Target, a KTSC domain-containing protein from Alphaproteobacteria: MATRSPWGGSLTQKIKPNKPKNIGQAAANKALAIEALDKAFCLSITYDGLYRVVEVHTVGTTTAFRQAMSAWQVGGQSNTSAIPVWRLFCFDECFDVKLTNIPSEAPCSEYKKGAKQFRKIDREI

Starting design, a 67-residue helical minibinder: SADNRKYRRLFNAYYVRYNVAIQQRERGGATEADVQQALADFKALSREALQYVTAPRLRALHEEVLA

Here is the predicted structure of the unmutated complex.
């Protein structure tokens, strides 16, 4: 039963959908996230096509060499979890990024400094 | 401060509903009436909130909705 029976129909690998990219705005998005963190305001973004309001906690380079933020999502929708939720957002996948006037209540009680998902931290709360 | 926490969460939820309505109108998925209804709902929330909220920054947020 640990046979090749799955091989006849299972040669197709699971294909991850391509996420829309916003590469030309990635540096500006990172700068806005740092400003939101420094000024203690929430950031609004569109990510995976969903409008979100987030409290920025860490900005840096991930272990996968992506420019990203770790943030507590406090408004909007998520495809995978109810909000509020802790999530990594890659800046080259963020659209319509705006600094809001909504005060951030970061850090959330679950936040721990030195998150292992970052190889380099440029700013943290 | 349970009222402040409640009306901060509600502010965030209605802020999102309003901005999503605006995005959907721009994409042809919602009407101007939908946007105005989302705003009216937000204003109604903010009028209620100002009866209970004591935190000055949160009061200012709700006052801006009504301005």
């Amino acid at each position: 039963m640990a046979t090749r029976s799955p091989w006849g129909g299972s040669l197709t690998q699971k294909i991850k959908p391509n996420k829309p990219k916003n590469i030309g705005q990635a540096a500006a998005n990172k700068a806005l996230a740092i400003e939101a963190l420094d000024k203690a305001f929430c950031l609004s973004i569109t990510y995976d096509g969903l409008y979100r309001v987030v409290e920025v906690h860490t900005v840096g380079t991930t272990t996968a060499f992506r420019q990203a933020m770790s943030a507590w999502q406090v408004g909007g929708q998520s495809n995978t979890s109810a909000i509020p939720v802790w999530r990594l957002f890659c800046f080259d996948e963020c659209f319509d990024v705006k600094l809001t006037n909504i005060p951030s209540e970061a850090p959330c009680s679950e936040y721990k400094k030195g998150a292992k998902q970052f190889r380099k931290i440029d700013r943290e709360i | 401060s349970a009222d402040n926490r409640k009306y901060r969460r509600l502010f965030n939820a209605y802020y999102v509903r309003y901005n999503v309505a605006i995005q959907q109108r721009e994409r042809g998925g919602a009407t101007e009436a939908d946007v105005q209804q989302a705003l009216a709902d937000f204003k109604a929330l903010s009028r209620e909130a100002l009866q209970y909220v004591t935190a000055p920054r949160l009061r200012a947020l709700h006052e801006e909705v009504l301005a």

The site on the target combines strand residues, including Thr46, Tyr51, Val53, Val74 and Gly75, with a loop running from Thr100 to Glu105. It is largely nonpolar, with polar and acidic groups alongside. Helix 1 of the starting binder contacts both the strands and the loop, while helix 3 meets the loop at Pro103.

All structures and outcomes here are computer predictions, with binding judged by a model's score for the interface rather than by experiment. Each variant is compared with its parent, the best design up to that point.

## Variant 1: V16H

Binder Val16, in helix 1, rests against target Tyr51, Gly75 and Gly76. With histidine in its place, the variant scores below the parent. The model cannot place it reliably on the target. A larger, more polar ring probably fits poorly against glycines, where the binder approaches the target's backbone closely.

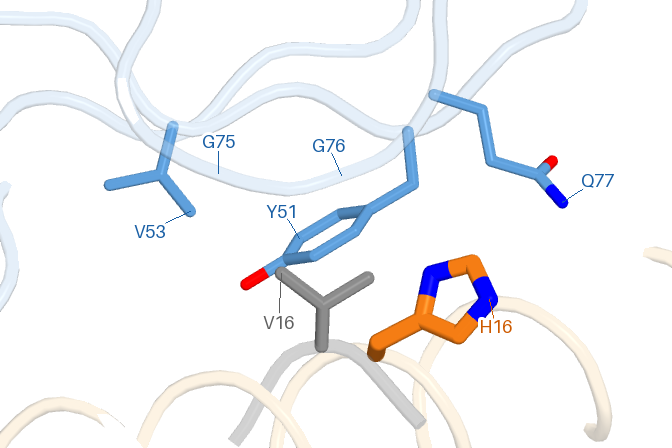
V16H near target Tyr51, Gly75 and Gly76, with the old side chain in gray, the new one in orange and target residues in blue. Dashes in these pictures mark polar contacts in a single prediction; only those that persist from model to model count as bonds in the text.

## Variant 2: Y15F

Binder Tyr15, in helix 1, contacts target Val53 and Ile102, and phenylalanine removes only its hydroxyl. The variant is superior by the score and becomes the parent. Phe15 keeps those contacts and adds target Tyr51 and Thr100. The ring may settle more easily into this mostly nonpolar patch without a hydroxyl that needs water or a hydrogen-bond partner.

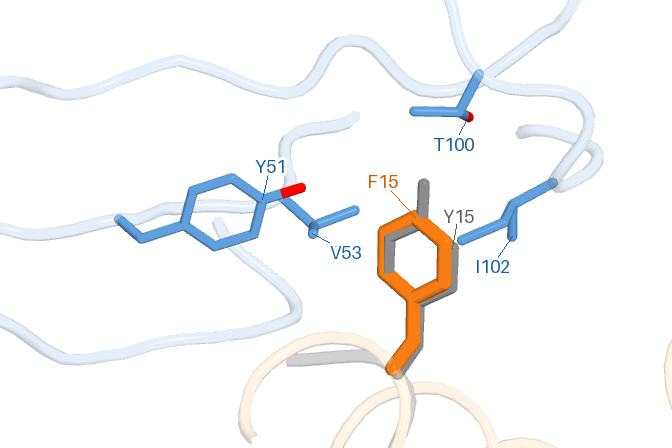
Y15F among target Tyr51, Val53, Thr100 and Ile102.

## Variant 3: V16Y

Tyrosine replaces binder Val16, which lies against target Tyr51, Gly75 and Gly76. This variant scores far below the parent and has no dependable binding arrangement. Together with the histidine result, this suggests that the space suits a compact side chain and cannot take a ring.

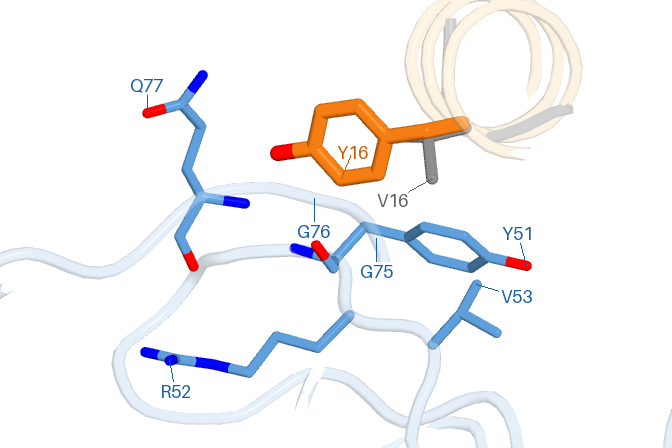
V16Y laid onto the parent's pose, near target Tyr51, Gly75 and Gly76.

## Variant 4: L61M

In the parent, Leu61 of binder helix 3 touches target Asn101, Ile102 and Pro103. Methionine here is far inferior by the score. The modelled complex is too uncertain to show new contacts, but the longer side chain may crowd the target loop.

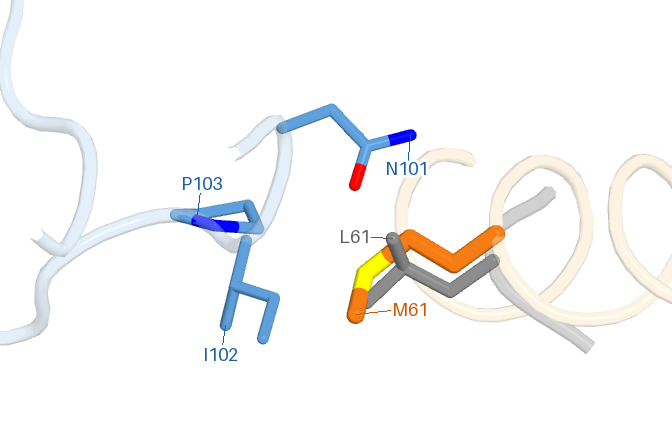
L61M beside target Asn101, Ile102 and Pro103.

## Variant 5: F15R

This mutation puts arginine in place of binder Phe15, whose ring meets target Tyr51, Val53, Thr100 and Ile102. The variant scores far below the parent, and its position on the target is unresolved. A likely cause is the cost of burying a charge on a largely hydrophobic surface, added to the loss of the ring.

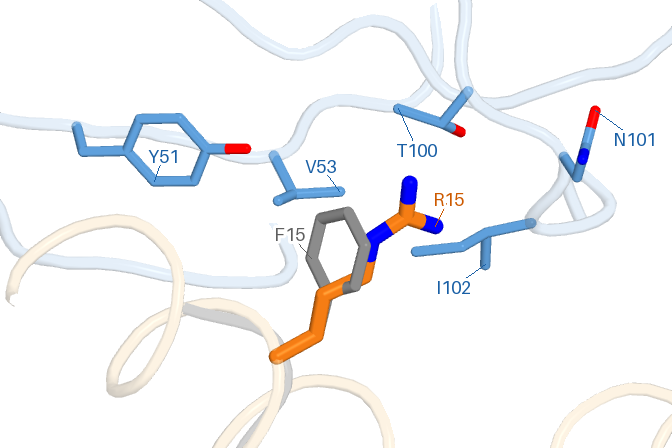
F15R superimposed on the parent's pose, with target Tyr51, Val53, Thr100 and Ile102.

## Variant 6: F15M

Methionine offers a flexible, nonpolar replacement for binder Phe15 in the same patch around target Val53 and Ile102. By the score, it is far inferior to the parent. No trustworthy complex emerges. Hydrophobicity alone appears insufficient, perhaps because a thin chain cannot cover the surface as a flat ring does.

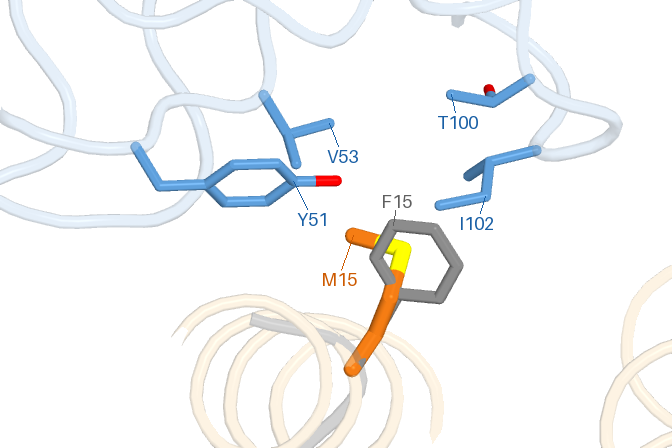
F15M laid onto the parent's pose, among target Tyr51, Val53, Thr100 and Ile102.

## Variant 7: R8V

Binder Arg8, in helix 1, lies along target Glu105, forms a salt bridge with it and hydrogen-bonds to the backbone of Pro103. The valine variant scores far below the parent, with no reliable placement. Valine is short and uncharged, and its side chain cannot donate a hydrogen bond, so the mutation probably removes a polar anchor on the loop.

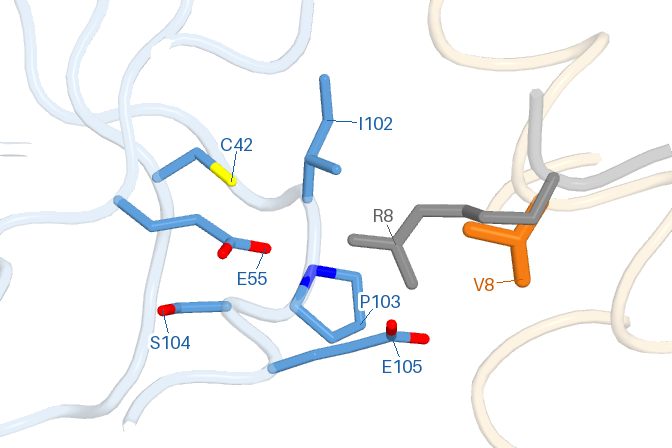
R8V near target Glu55, Pro103 and Glu105.

## Variant 8: F15I

Isoleucine, a branched aliphatic residue, replaces binder Phe15 against target Tyr51, Val53, Thr100 and Ile102. The result is far inferior by the score, and its contacts cannot be assigned with confidence. As with arginine and methionine, the loss of a broad aromatic face is the likely explanation.

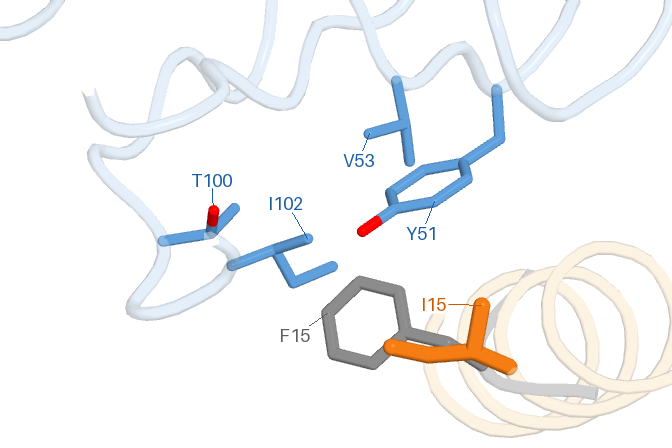
F15I overlaid on the parent's pose, beside target Tyr51, Val53, Thr100 and Ile102.

## Variant 9: E64R

Binder Glu64, in helix 3, only grazes target Asn101, and arginine reverses its charge. The variant scores far below the parent and yields no credible docked structure. So slight a contact does not explain so large a drop. Altered electrostatics within the binder or near the target loop are one possibility.

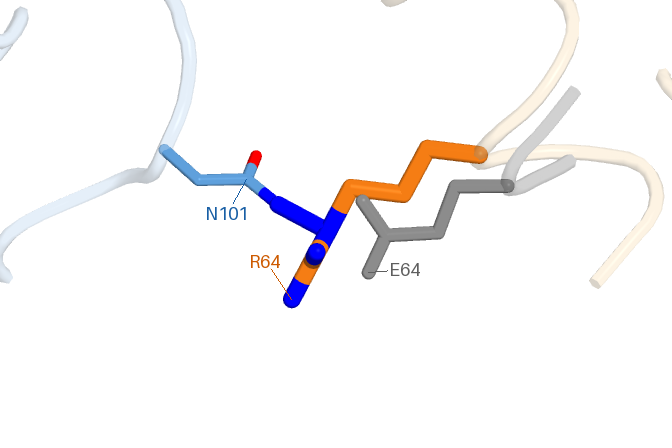
E64R next to target Asn101.

## Variant 10: Q23A

Binder Gln23, in helix 1, hydrogen-bonds to target Thr46 and leans on Tyr51. Trimming it to alanine gives a variant that is far inferior by the score. The binding geometry becomes uncertain. A methyl group has neither the reach nor the polarity of the amide, which may help hold this part of the helix on the strands.

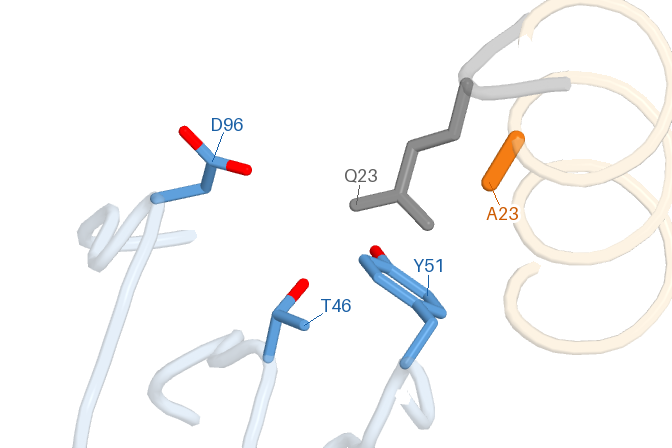
Q23A with target Thr46, Tyr51 and Asp96.

## Variant 11: L61Y

Tyrosine replaces binder Leu61, which contacts the target loop from Asn101 to Pro103. This variant scores far below the parent, and the model finds no convincing way to seat it. As with methionine, the likely problem is too little room for a longer side chain between helix 3 and the loop.

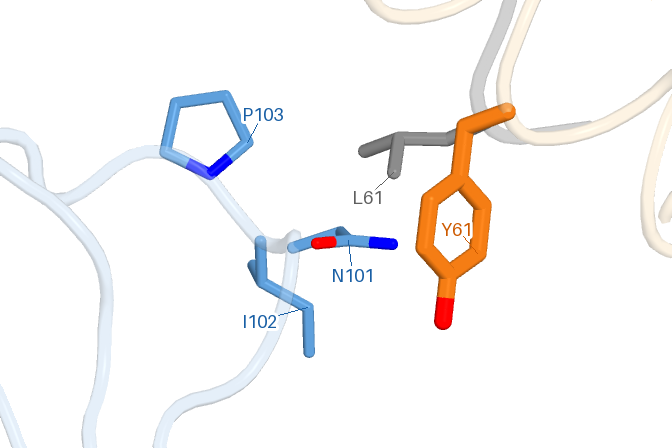
L61Y laid onto the parent's pose, facing target Asn101, Ile102 and Pro103.

## Variant 12: N19Q

Binder Asn19, in helix 1, sits against target Tyr51. Glutamine keeps its amide and adds a methylene group. The variant is far inferior by the score and lacks a well-defined complex. Because the chemistry is nearly unchanged, side-chain length or flexibility probably matters here.

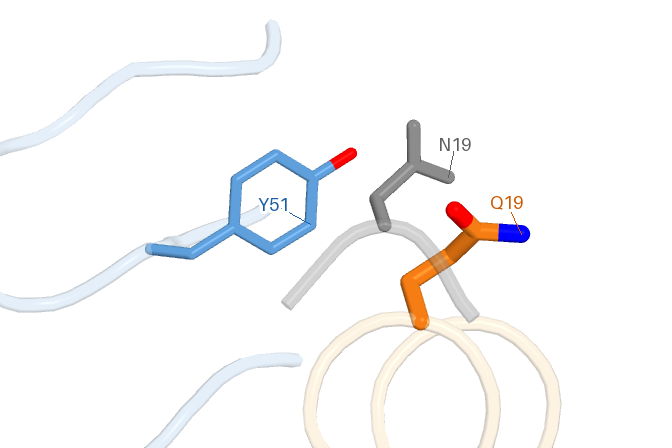
N19Q beside target Tyr51.

## Variant 13: N19F

Phenylalanine in place of binder Asn19 brings an aromatic ring to the contact with target Tyr51. The variant scores far below the parent. Its placement is too doubtful to show whether the rings stack. Glutamine and phenylalanine differ in polarity but are both larger than asparagine, which suggests a size limit.

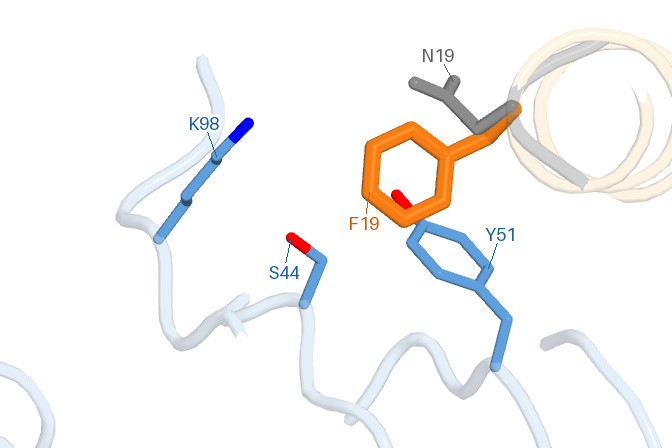
N19F superimposed on the parent's pose, near target Ser44, Tyr51 and Lys98.

## Variant 14: L61A

Alanine shortens binder Leu61, which touches target Asn101, Ile102 and Pro103. The variant scores above the parent, and L61A is carried forward with Y15F. Ala61 retains only the Asn101 contact, but binder Arg57 now hydrogen-bonds to the backbone of target Lys39 and Ala40 and also rests against Ala40. Less bulk may let helix 3 settle so that Arg57 reaches these partners, a reading consistent with the results for methionine and tyrosine.

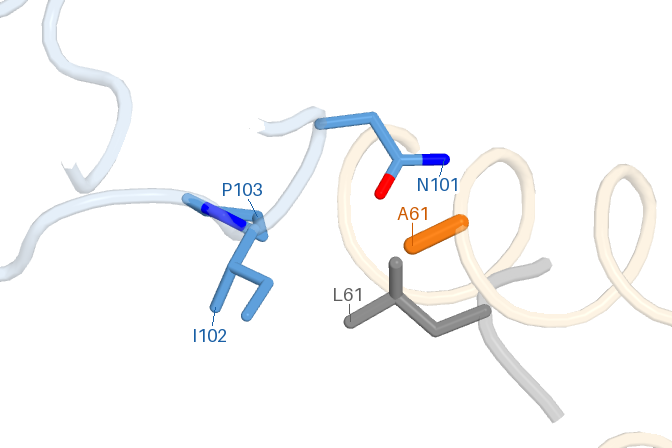
L61A facing target Asn101, Ile102 and Pro103.

## Variant 15: F11M

Binder Phe11, in helix 1, lies against target Ile102. With methionine here, the design is far inferior by the score, and no dependable interface is predicted. The rigid ring probably helps enclose Ile102, together with binder Phe15 a helical turn away, in a way that a flexible chain does not.

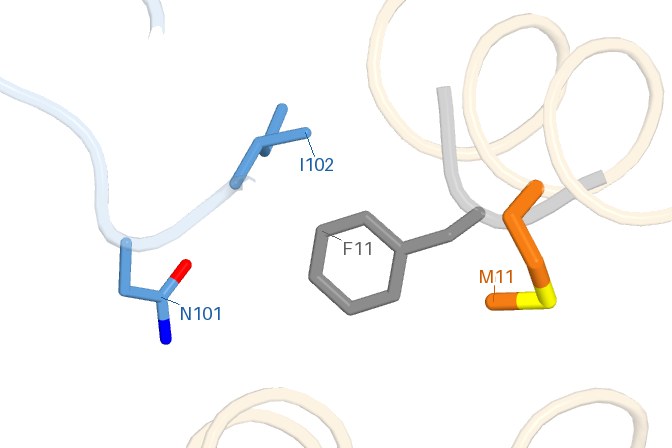
F11M overlaid on the parent's pose, beside target Asn101 and Ile102.

## Variant 16: N12D

Binder Asn12, in helix 1, makes only glancing contact with target Val74 and Ile102. Aspartate has a similar shape and a negative charge. The variant scores far below the parent and cannot be positioned with confidence. A carboxylate beside these nonpolar residues would likely shed water without gaining a compensating partner.

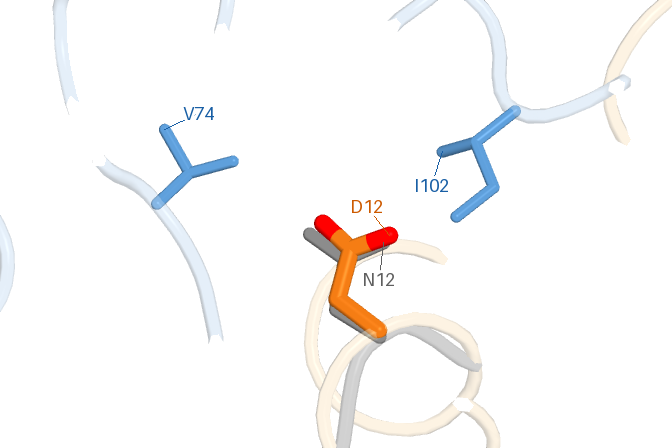
N12D near target Val74 and Ile102.

## Variant 17: N12I

Isoleucine replaces binder Asn12, putting a branched hydrocarbon where the amide brushes target Val74 and Ile102. The variant is far superior by the score and becomes the parent, retaining Y15F and L61A. Ile12 now packs against both target side chains. The gain probably comes from turning a marginal polar contact into a matched hydrophobic one, which also fits the result for aspartate.

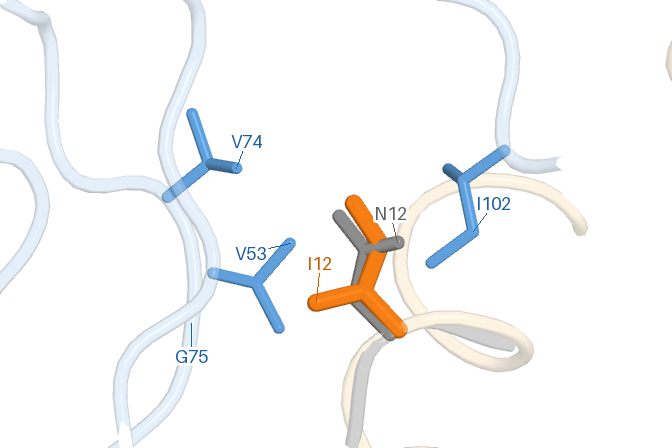
N12I with target Val53, Val74, Gly75 and Ile102.

## Variant 18: R57W

Binder Arg57, in helix 3, hydrogen-bonds to the backbone of target Lys39 and Ala40 and lies against Ala40, Phe41 and Pro103. The tryptophan variant scores far below the parent. Trp57 still touches Phe41 and Pro103, but the hydrogen bonds and the Ala40 contact disappear, and binder Leu58 loses its contact with target Pro103. The rigid indole apparently cannot reproduce arginine's bonding to the backbone, and its bulk may displace the neighbouring part of the helix.

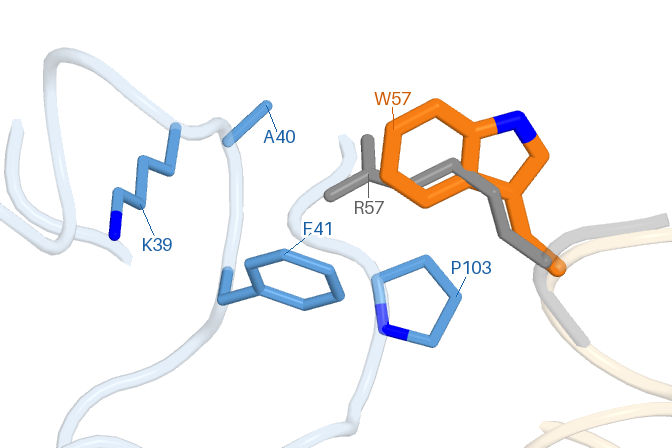
R57W among target Lys39, Ala40, Phe41 and Pro103.

## Final design and target preferences

The best design is variant 17, which carries N12I, Y15F and L61A, scores far above the starting design and has a confidently predicted interface.

Its sequence: SADNRKYRRLFIAYFVRYNVAIQQRERGGATEADVQQALADFKALSREALQYVTAPRLRAAHEEVLA

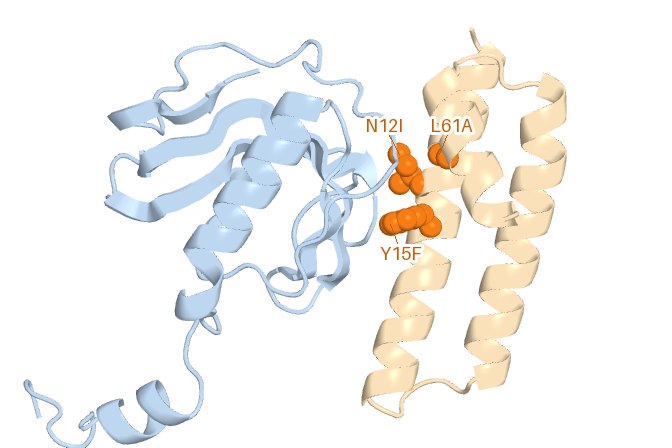
The whole final complex, with the target in pale blue, the binder in pale orange and the side chains that differ from the start as orange spheres.

The predictions favor a hydrophobic core on binder helix 1, facing target Val53, Val74 and Ile102. It works best with phenylalanine at positions 11 and 15 and a branched nonpolar residue, isoleucine, at 12. Around target Tyr51, the preference is for compact side chains, with valine at binder position 16 and asparagine at 19. Binder Val20 and Leu58 also contact the target, at Tyr51 and Pro103 respectively, but no variant tests them.

Around this core, the predictions favor long polar side chains. In the final model, binder Arg8 forms salt bridges with target Glu55 and Glu105 and a hydrogen bond to the Pro103 backbone. Binder Gln23 hydrogen-bonds to target Thr46, and binder Arg57 to the backbone of target Lys39 and Ala40. A small residue at binder position 61 appears to make those Arg57 bonds possible, even though it touches less of the target itself.

The changes to avoid, for predicted binding, are charge at binder positions 12 or 15, loss of the ring at 11 or 15, and longer or bulkier side chains at 16, 19 or 61. The predictions also disfavor hydrophobic replacements for Arg8, Gln23 or Arg57, and arginine in place of Glu64, although the contacts leave that last effect unexplained.